# A nanobody against Sulfuricurvum thioredoxin

The target is thioredoxin from Sulfuricurvum: MKKIIFTLLVLTFSLFGADIKWEKDIVSAVDRAAKEKKPLMVLVTKNGCRWCEVLKEKTLKTPKVVSIVNHDFVAYEGVVDEGTVPPSLMTQGTPATWFIKGKSPMFEPIMGAVESEDFLKALDIVKQEYKKSATQK

The starting nanobody, numbered sequentially rather than by an antibody scheme: QVQLQESGGGLVQAGGSLRLSCAASGITFGPFVMAWYRQTPGKQRERIAIIYGDGDTDYVDSVKGRFTISRDDAKNTMYLQMNSLIPEDTAVYYCNLERLRSGRLREFWGRGTQVTVSS

Modelled complex:
């Protein structure tokens, strides 16, 4: 019984290497973030960006990161080559991670492929800042 | 000019308890993450507990069930309740605070407080 449960947990963990739920476009992302009262995470990437792949395949595949982003944030990826980056969020380099409340950045963008431990701290700090703004109505 | 001040360290018998405090001053507006580290001579500093703004916590296995981290945001103070102390818990304990500024995590350290657990 206990060995079977442990084995199933390991298998389900591997099978449920869940992905972040990326919104289809910036308009729906902003609308959903407002309706759900959640910060919006905007990832800015480009084709052929090695550090974008590192961020997306390591940090953004970390189970705890995925869980927090999917539960507490709305997520959108803008790709420079596809013309899907909101002009006000364009950065000099990629990857860049923005956190938005309403239509305004809450912080300067986080540049580069930040490791999962630091990314988790950033997500928590964003959530704290978001809640402070909400309580000041 | 963030400053962190630990207190509550000292000498205690094995099986006893201590409560460490870390008061943060010089803080302007902004959210942060806080943690406790400890260091024994000749070893690297180890994070033993972390507390997030929503009250979520994480611990290293060696202290789980014995230590409890908490924070009081109104007082800008973090605590570490240390129960069932053993001689292996003897170390200098450090307060750590991290905040996001200019797109980067910036960390601050206290000066440390000695905890000595006698057998």
């Amino acid at each position: 019984m206990k060995k079977i449960i442990f084995t199933l947990l390991v298998l389900t963990f591997s099978l449920f290497g869940a992905d972040i739920k990326w919104e289809k476009d910036i308009v729906s992302a902003v609308d959903r973030a407002a309706k759900e009262k959640k910060p919006l995470m905007v990832l800015v990437t480009k084709n052929g960006c090695r550090w974008c792949e590192v961020l997306k395949e390591k940090t953004l595949k970390t189970p705890k990161v995925v869980s927090i982003v999917n539960h507490d944030f709305v997520a959108y990826e803008g790709v420079v080559d596809e013309g899907t980056v909101p002009p006000s969020l364009m950065t000099q380099g990629t990857p860049a991670t923005w956190f938005i409340k309403g239509k305004s950045p809450m912080f300067e963008p986080i540049m580069g492929a930040v490791e999962s431990e630091d990314f988790l701290k950033a997500l928590d700090i964003v959530k704290q800042e978001y809640k402070k703004s909400a309580t000041q109505k | 000019q963030v400053q962190l001040q630990e207190s509550g360290g000292g000498l205690v018998q094995a099986g006893g308890s201590l409560r460490l405090s870390c008061a943060a001053s010089g803080i302007t507006f902004g959210p942060f993450v806080m943690a406790w580290y400890r260091q024994t001579p000749g070893k690297q500093r180890e994070r033993i507990a972390i507390i997030y703004g929503d009250g979520d916590t994480d611990y290293v296995d060696s202290v789980k069930g014995r230590f409890t981290i908490s924070r009081d945001d109104a007082k800008n103070t973090m605590y570490l309740q240390m129960n069932s102390l053993i001689p292996e818990d003897t170390a200098v304990y450090y307060c750590n605070l991290e905040r996001l500024r200019s797109g980067r995590l910036r960390e601050f350290w206290g000066r440390g407080t000695q905890v000595t657990v006698s057998s």

Every structure here, and every gain, loss or lack of change, is computed rather than measured.

## The CDR loops along the Lys121 and Asp124 helix

The first candidate carries L105T in CDR3 and ranks far worse than the starting design, which serves as the reference until a candidate outranks it. The binder's Leu105 rests against the target's Asp118 and Lys121, whose side chains offer nonpolar carbon surface behind their charged tips. With threonine, the nanobody has no reliable placement on the target, so there are no new contacts to interpret. The shorter, more polar side chain probably cannot cover the same surface.

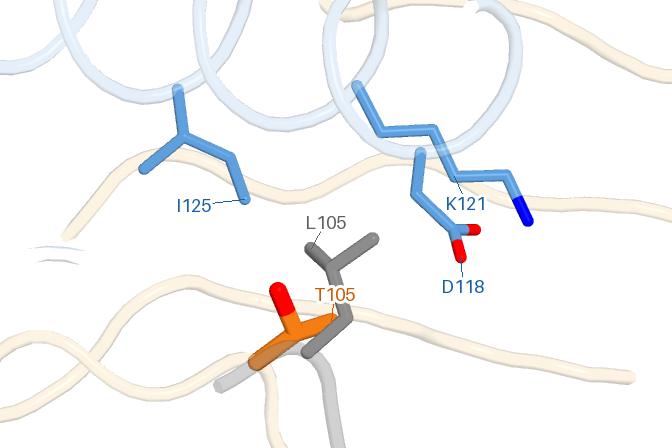
L105T beside the target's Asp118, Lys121 and Ile125, with the old side chain gray, the new one orange and target residues blue. Dashes in these pictures mark polar contacts in a single prediction; the discussion ignores those that don't recur across predictions.

With V33E in CDR1, the modelled interface deteriorates sharply. Val33 nestles among the target's Lys121, Asp124 and Ile125, whereas the glutamate candidate yields no dependable complex. Glutamate might seem a partner for Lys121, but it would also bring a negative charge close to Asp124 and the nonpolar Ile125, which is the likely cost.

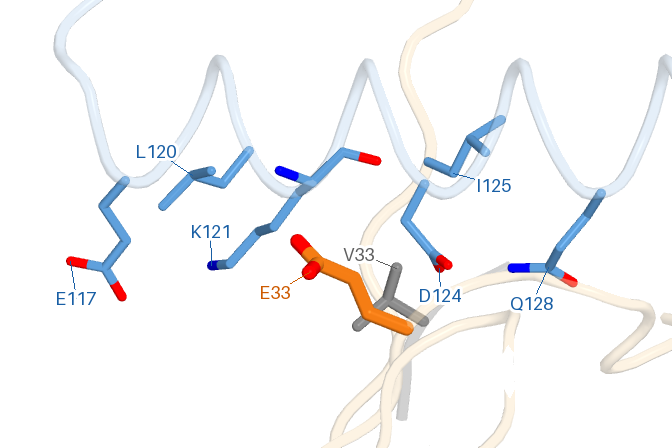
V33E overlaid on the reference pose, among target residues including Lys121, Asp124 and Ile125.

The CDR2 substitution D54P is predicted to be severely damaging. Asp54 lies near a like charge, the target's Asp124, but also forms a salt bridge with its Lys127. Proline removes both the repulsion and the attraction, and the binding geometry becomes uncertain. Its ring also restricts the backbone, so a distorted loop may matter as much as the lost charge.

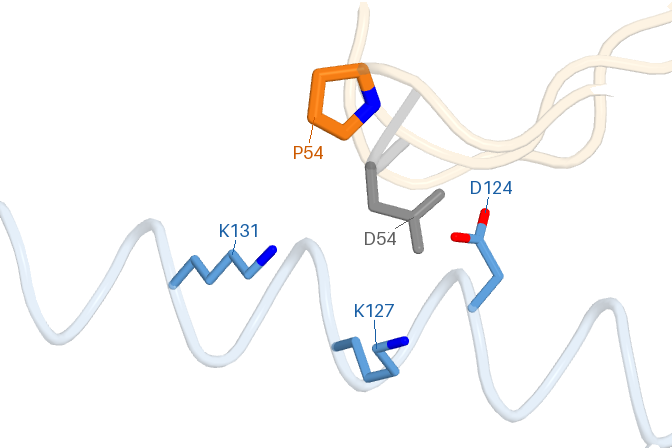
D54P superimposed on the reference pose, with the target's Asp124, Lys127 and Lys131.

Back in CDR3, L105R ranks far worse than the reference. Arginine could in principle pair with the target's Asp118, but no credible arrangement emerges to replace leucine's packing. The target's Lys121 shares this patch and would repel it. As with threonine, giving up a compact hydrophobic side chain seems costly.

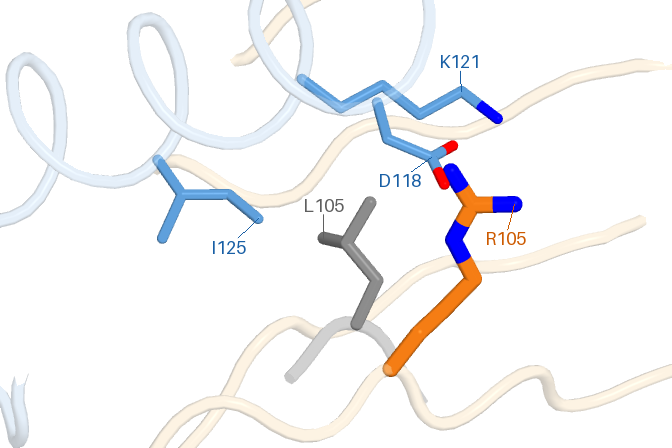
L105R laid onto the reference pose near the target's Asp118, Lys121 and Ile125.

The next candidate introduces Y52H in CDR2, and the modelled interface deteriorates greatly. Tyr52 lies against the target's Asp124; with histidine, the nanobody's position is unresolved. Histidine is still aromatic, but its smaller, more polar ring may be unable to provide the same packing surface.

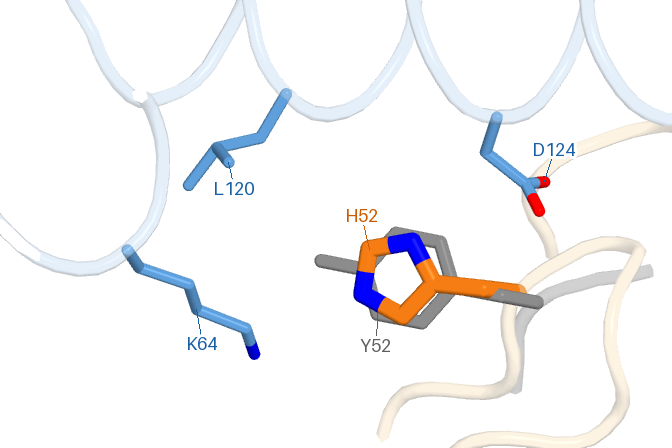
Y52H overlaid on the reference pose, with the target's Lys64, Leu120 and Asp124.

One position along, G53Y ranks far worse. Tyr53 keeps the backbone hydrogen bond that glycine makes to the target's Asp124 and adds packing against Gln128. Elsewhere, the binder's Tyr52 gains contact with the target's Leu120, and the binder's Asp56 gains a salt bridge to Lys64, while the backbone hydrogen bond between the binder's Phe32 and Gln128 disappears. That loss, or strain from replacing a flexible glycine, may outweigh the additions. Extra contacts alone do not make a better design.

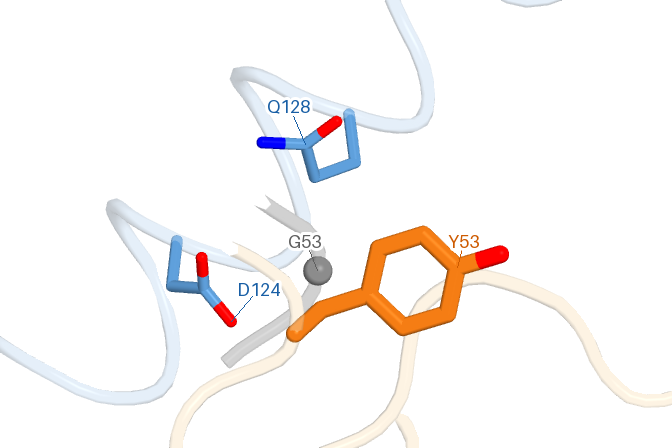
G53Y with the target's Asp124 and Gln128.

L105D, in CDR3, is predicted to be highly damaging. Leucine's contacts with the target's Asp118 and Lys121 give way to a complex too uncertain to read. Aspartate could complement the lysine but would repel Asp118. Since either charge fares badly at this position, nonpolar packing looks more important than pairing with either neighbor.

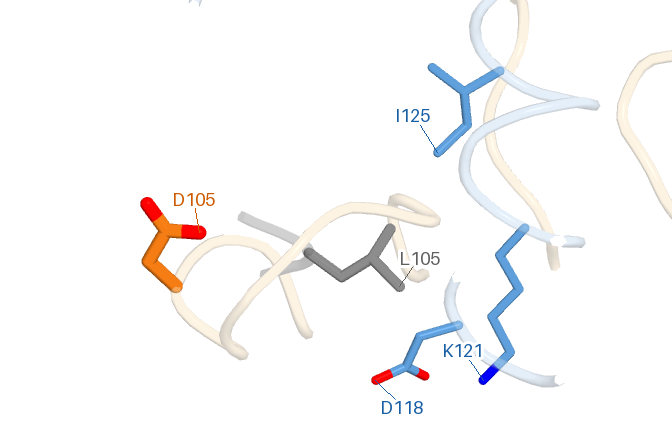
L105D placed on the reference pose beside the target's Asp118, Lys121 and Ile125.

The candidate with Y52R in CDR2 ranks much worse. Because Tyr52 contacts the target's Asp124, arginine might be expected to make a salt bridge there, yet no well-defined binding mode results. Together with histidine, this suggests that the size and shape of tyrosine's ring matter more than an opportunity for polar pairing.

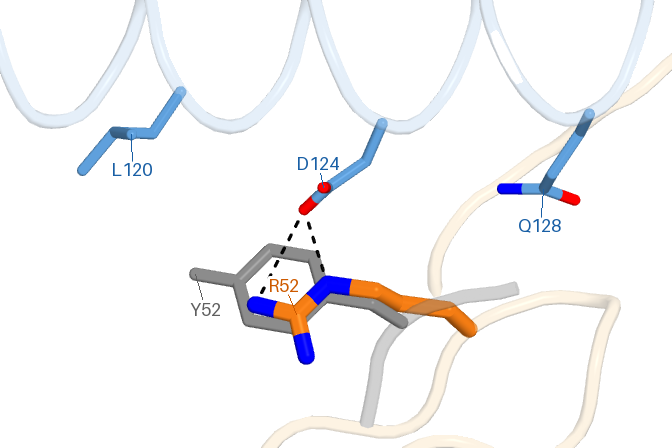
Y52R with the target's Leu120, Asp124 and Gln128.

## CDR3 near Glu108 and Lys121

With S102F in CDR3, the modelled interface deteriorates severely. Ser102 only grazes Glu108, in a loop of the target, and the phenylalanine candidate cannot be placed with confidence. So slight an original contact does not explain so large an effect. A bulky hydrophobic ring may alter the conformation of CDR3.

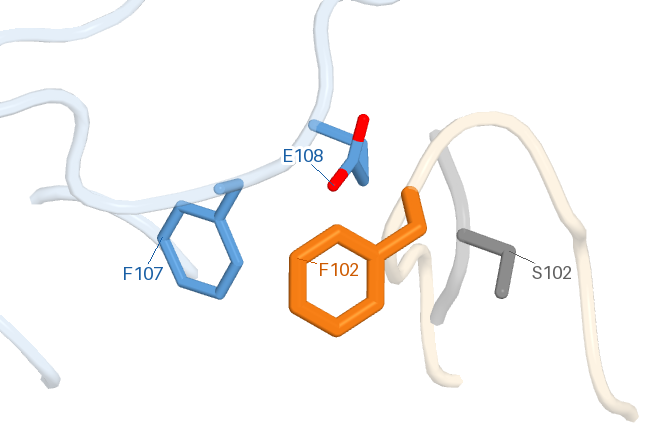
S102F superimposed on the reference pose near the target's Phe107 and Glu108.

E98D, also in CDR3, ranks far worse. Glu98 both lies against the target's Lys121 and forms a salt bridge with it, despite the nearby negative charge of Asp118. Aspartate keeps the charge but is shorter by a methylene group, and no trustworthy complex results. The likely lesson is that a salt bridge needs reach as well as complementary charge.

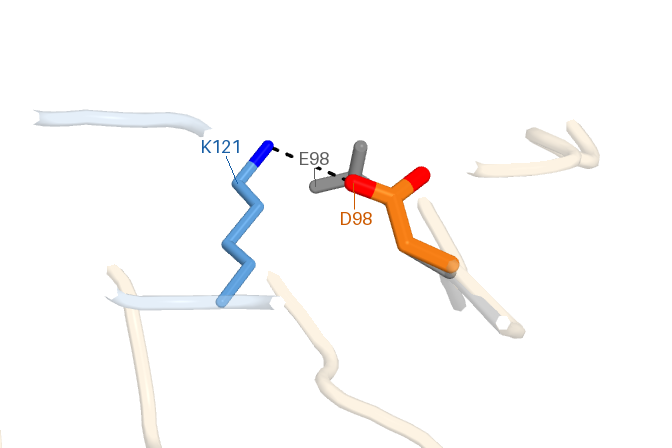
E98D beside the target's Lys121.

## CDR1 at Gln128 and the CDR3 side of the interface

The CDR1 substitution F32Y ranks better, and this candidate becomes the reference. Both Phe32 and Tyr32 make a backbone hydrogen bond to the target's Gln128, so the contacts do not explain the gain. Tyrosine preserves the ring and adds a hydroxyl, which may suit a partly exposed position or help support the loop. The candidates that follow carry Tyr32.

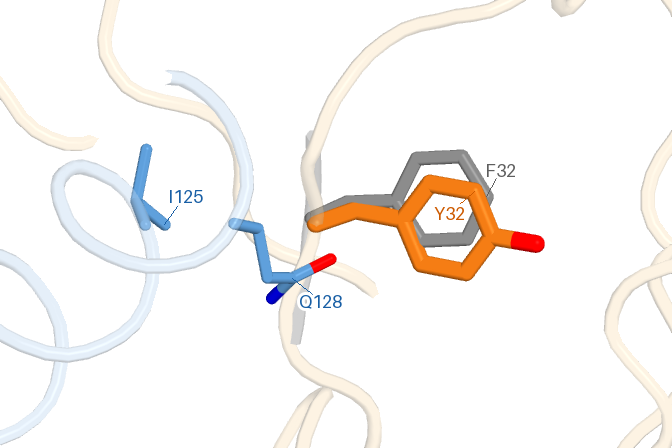
F32Y with the target's Ile125 and Gln128.

On this new background, S102F in CDR3 is predicted to be strongly damaging. This time the complex can be interpreted, and Phe102 merely brushes the target's Glu108, just as serine does. The ring apparently finds no useful packing beside this acidic residue, so a small polar side chain remains preferable in both backgrounds.

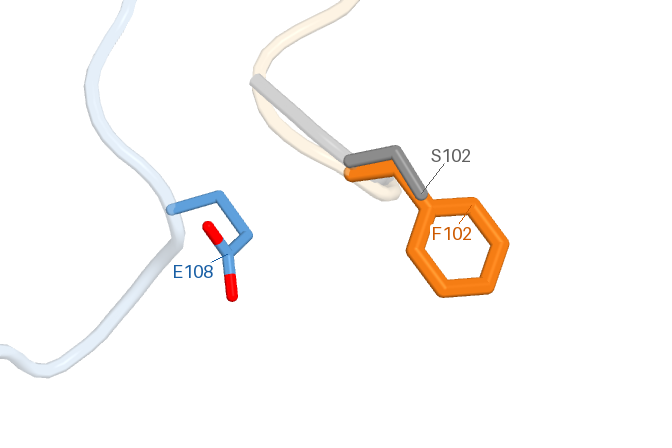
S102F in the Tyr32 background, beside the target's Glu108.

L105G removes a CDR3 side chain altogether, and the candidate ranks far worse. Without leucine against the target's Asp118 and Lys121, the nanobody has no settled position. Glycine introduces neither charge nor bulk, which supports the inference that losing leucine's packing is itself harmful, although added loop flexibility could contribute.

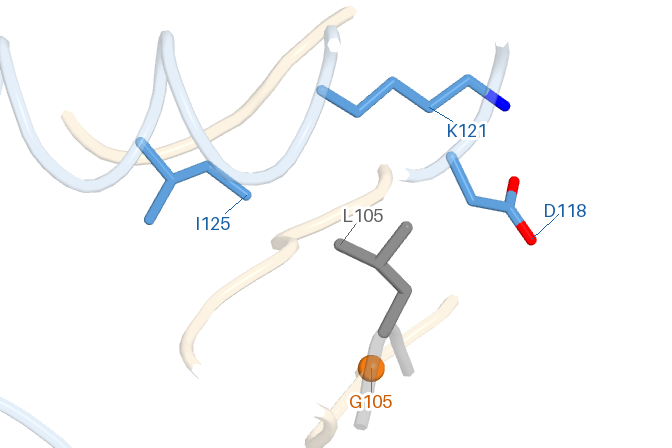
L105G overlaid on the reference pose, with the target's Asp118, Lys121 and Ile125.

## CDR1 near Lys132

With P31F in CDR1, the modelled interface deteriorates. Pro31 sits against the target's Ile125, Gln128 and Glu129. Phenylalanine retains Gln128 and Glu129 but trades Ile125 for Lys132, farther along the helix. The binder's Asp54 gains a backbone hydrogen bond to Asp124, while its Tyr32 loses the one to Gln128. That bond also disappears with G53Y, which hints that it matters, though neither candidate separates its loss from the other changes.

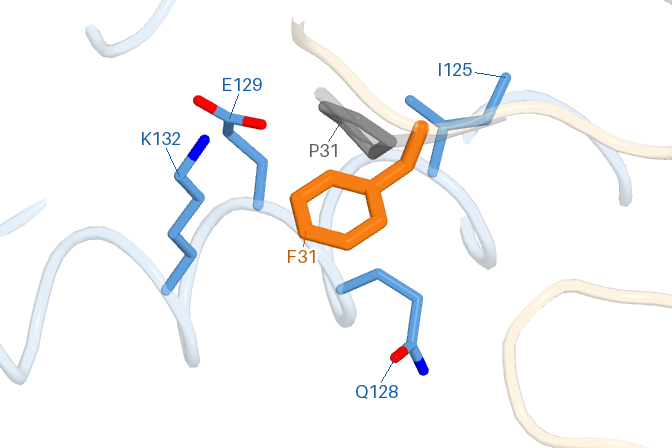
P31F with the target's Ile125, Gln128, Glu129 and Lys132.

In the same loop, F29Q is predicted to be advantageous. Phe29 leans on the target's Lys132, whereas Gln29 makes only glancing contact with it, so tighter packing does not account for the gain. A polar side chain may be better suited than a hydrophobic ring to this charged edge of the interface. The candidate, carrying Gln29 and Tyr32, becomes the reference.

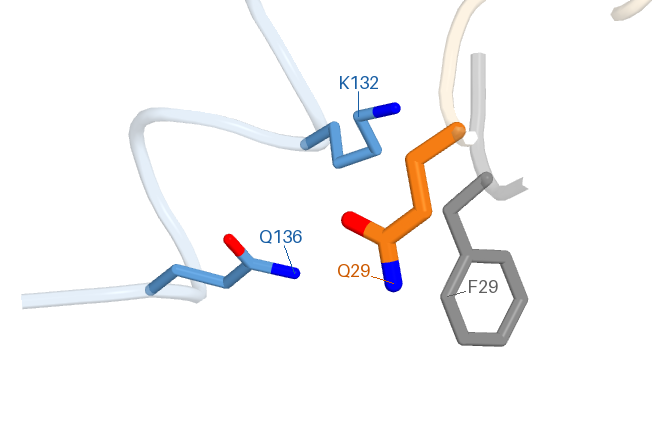
F29Q with the target's Lys132 and Gln136.

## CDR2 at Lys64 and CDR3 at Asp118

D56Q in CDR2 is predicted to be tolerated, ranking about level with the reference. Asp56 forms a salt bridge with the target's Lys64, while glutamine keeps no consistent contact with the target. This bridge therefore seems to contribute little, perhaps because water competes for the charges. The substitution is not carried forward.

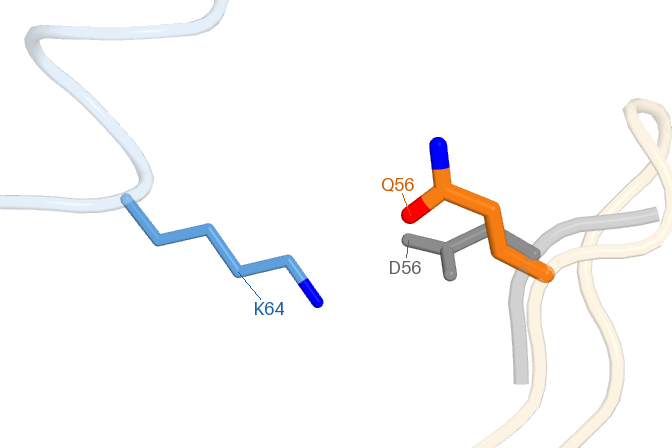
D56Q beside the target's Lys64.

Introduced alongside Gln29 and Tyr32, L105D ranks far worse than the reference. Leucine still covers the target's Asp118 and Lys121, and aspartate again leaves the complex ill-defined. The gains in CDR1 apparently cannot compensate for losing this CDR3 packing, and Leu105 stays.

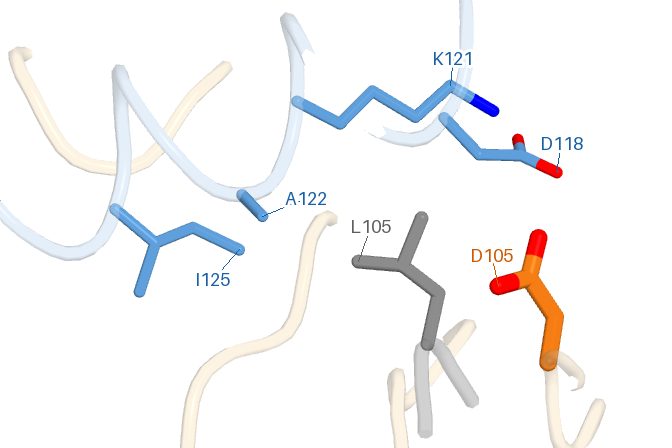
L105D in the Gln29 and Tyr32 background, with the target's Asp118, Lys121, Ala122 and Ile125.

## The interface as a whole

The best design combines F29Q and F32Y, ranks far better than the start and has a confidently predicted interface: QVQLQESGGGLVQAGGSLRLSCAASGITQGPYVMAWYRQTPGKQRERIAIIYGDGDTDYVDSVKGRFTISRDDAKNTMYLQMNSLIPEDTAVYYCNLERLRSGRLREFWGRGTQVTVSS

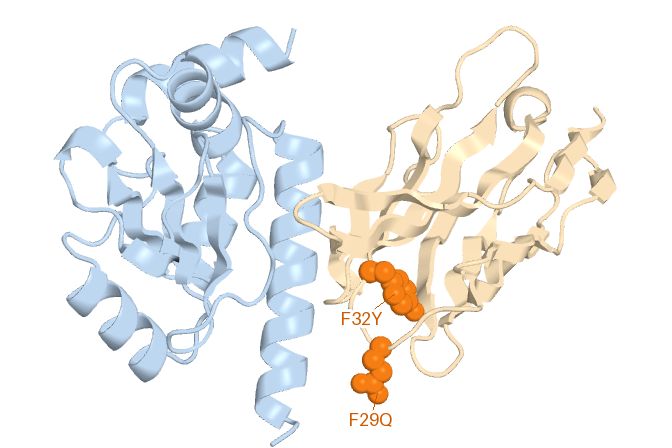
The final complex, with the target pale blue, the binder pale orange and the side chains changed by F29Q and F32Y as orange spheres.

The predictions favor a binder that lays closely fitting, uncharged side chains along the target's charged helix. Leu105 covers the target's Asp118 and Lys121, Val33 fits among Lys121, Asp124 and Ile125, Tyr52 lies against Asp124, and Pro31 meets Ile125 and Gln128. The binder's Ile50 adds packing on Lys121, and its Leu100 occupies the hydrophobic patch of Phe107, Ile110 and Ile125, although no substitution tests either position.

Around this packing, the predictions favor keeping the binder's Glu98 long enough to reach Lys121, its Asp54 paired with Lys127, and its Gly53 and Tyr32 making backbone hydrogen bonds to Asp124 and Gln128, respectively. Framework Arg47 makes an untested salt bridge to the target's Glu117, while the bridge from the binder's Asp56 appears dispensable. Glutamine at binder position 29, tyrosine at 32 and serine at 102 are each preferred to phenylalanine.

The changes to avoid, on these predictions, are an acid at binder position 33, histidine or arginine at 52, proline at 54, a shorter acid at 98, large rings at 31 and 53, and a small, polar or charged residue at 105. Although this target's surface is rich in charge, the modelled interface does best when its packing residues are preserved rather than traded for possible new salt bridges.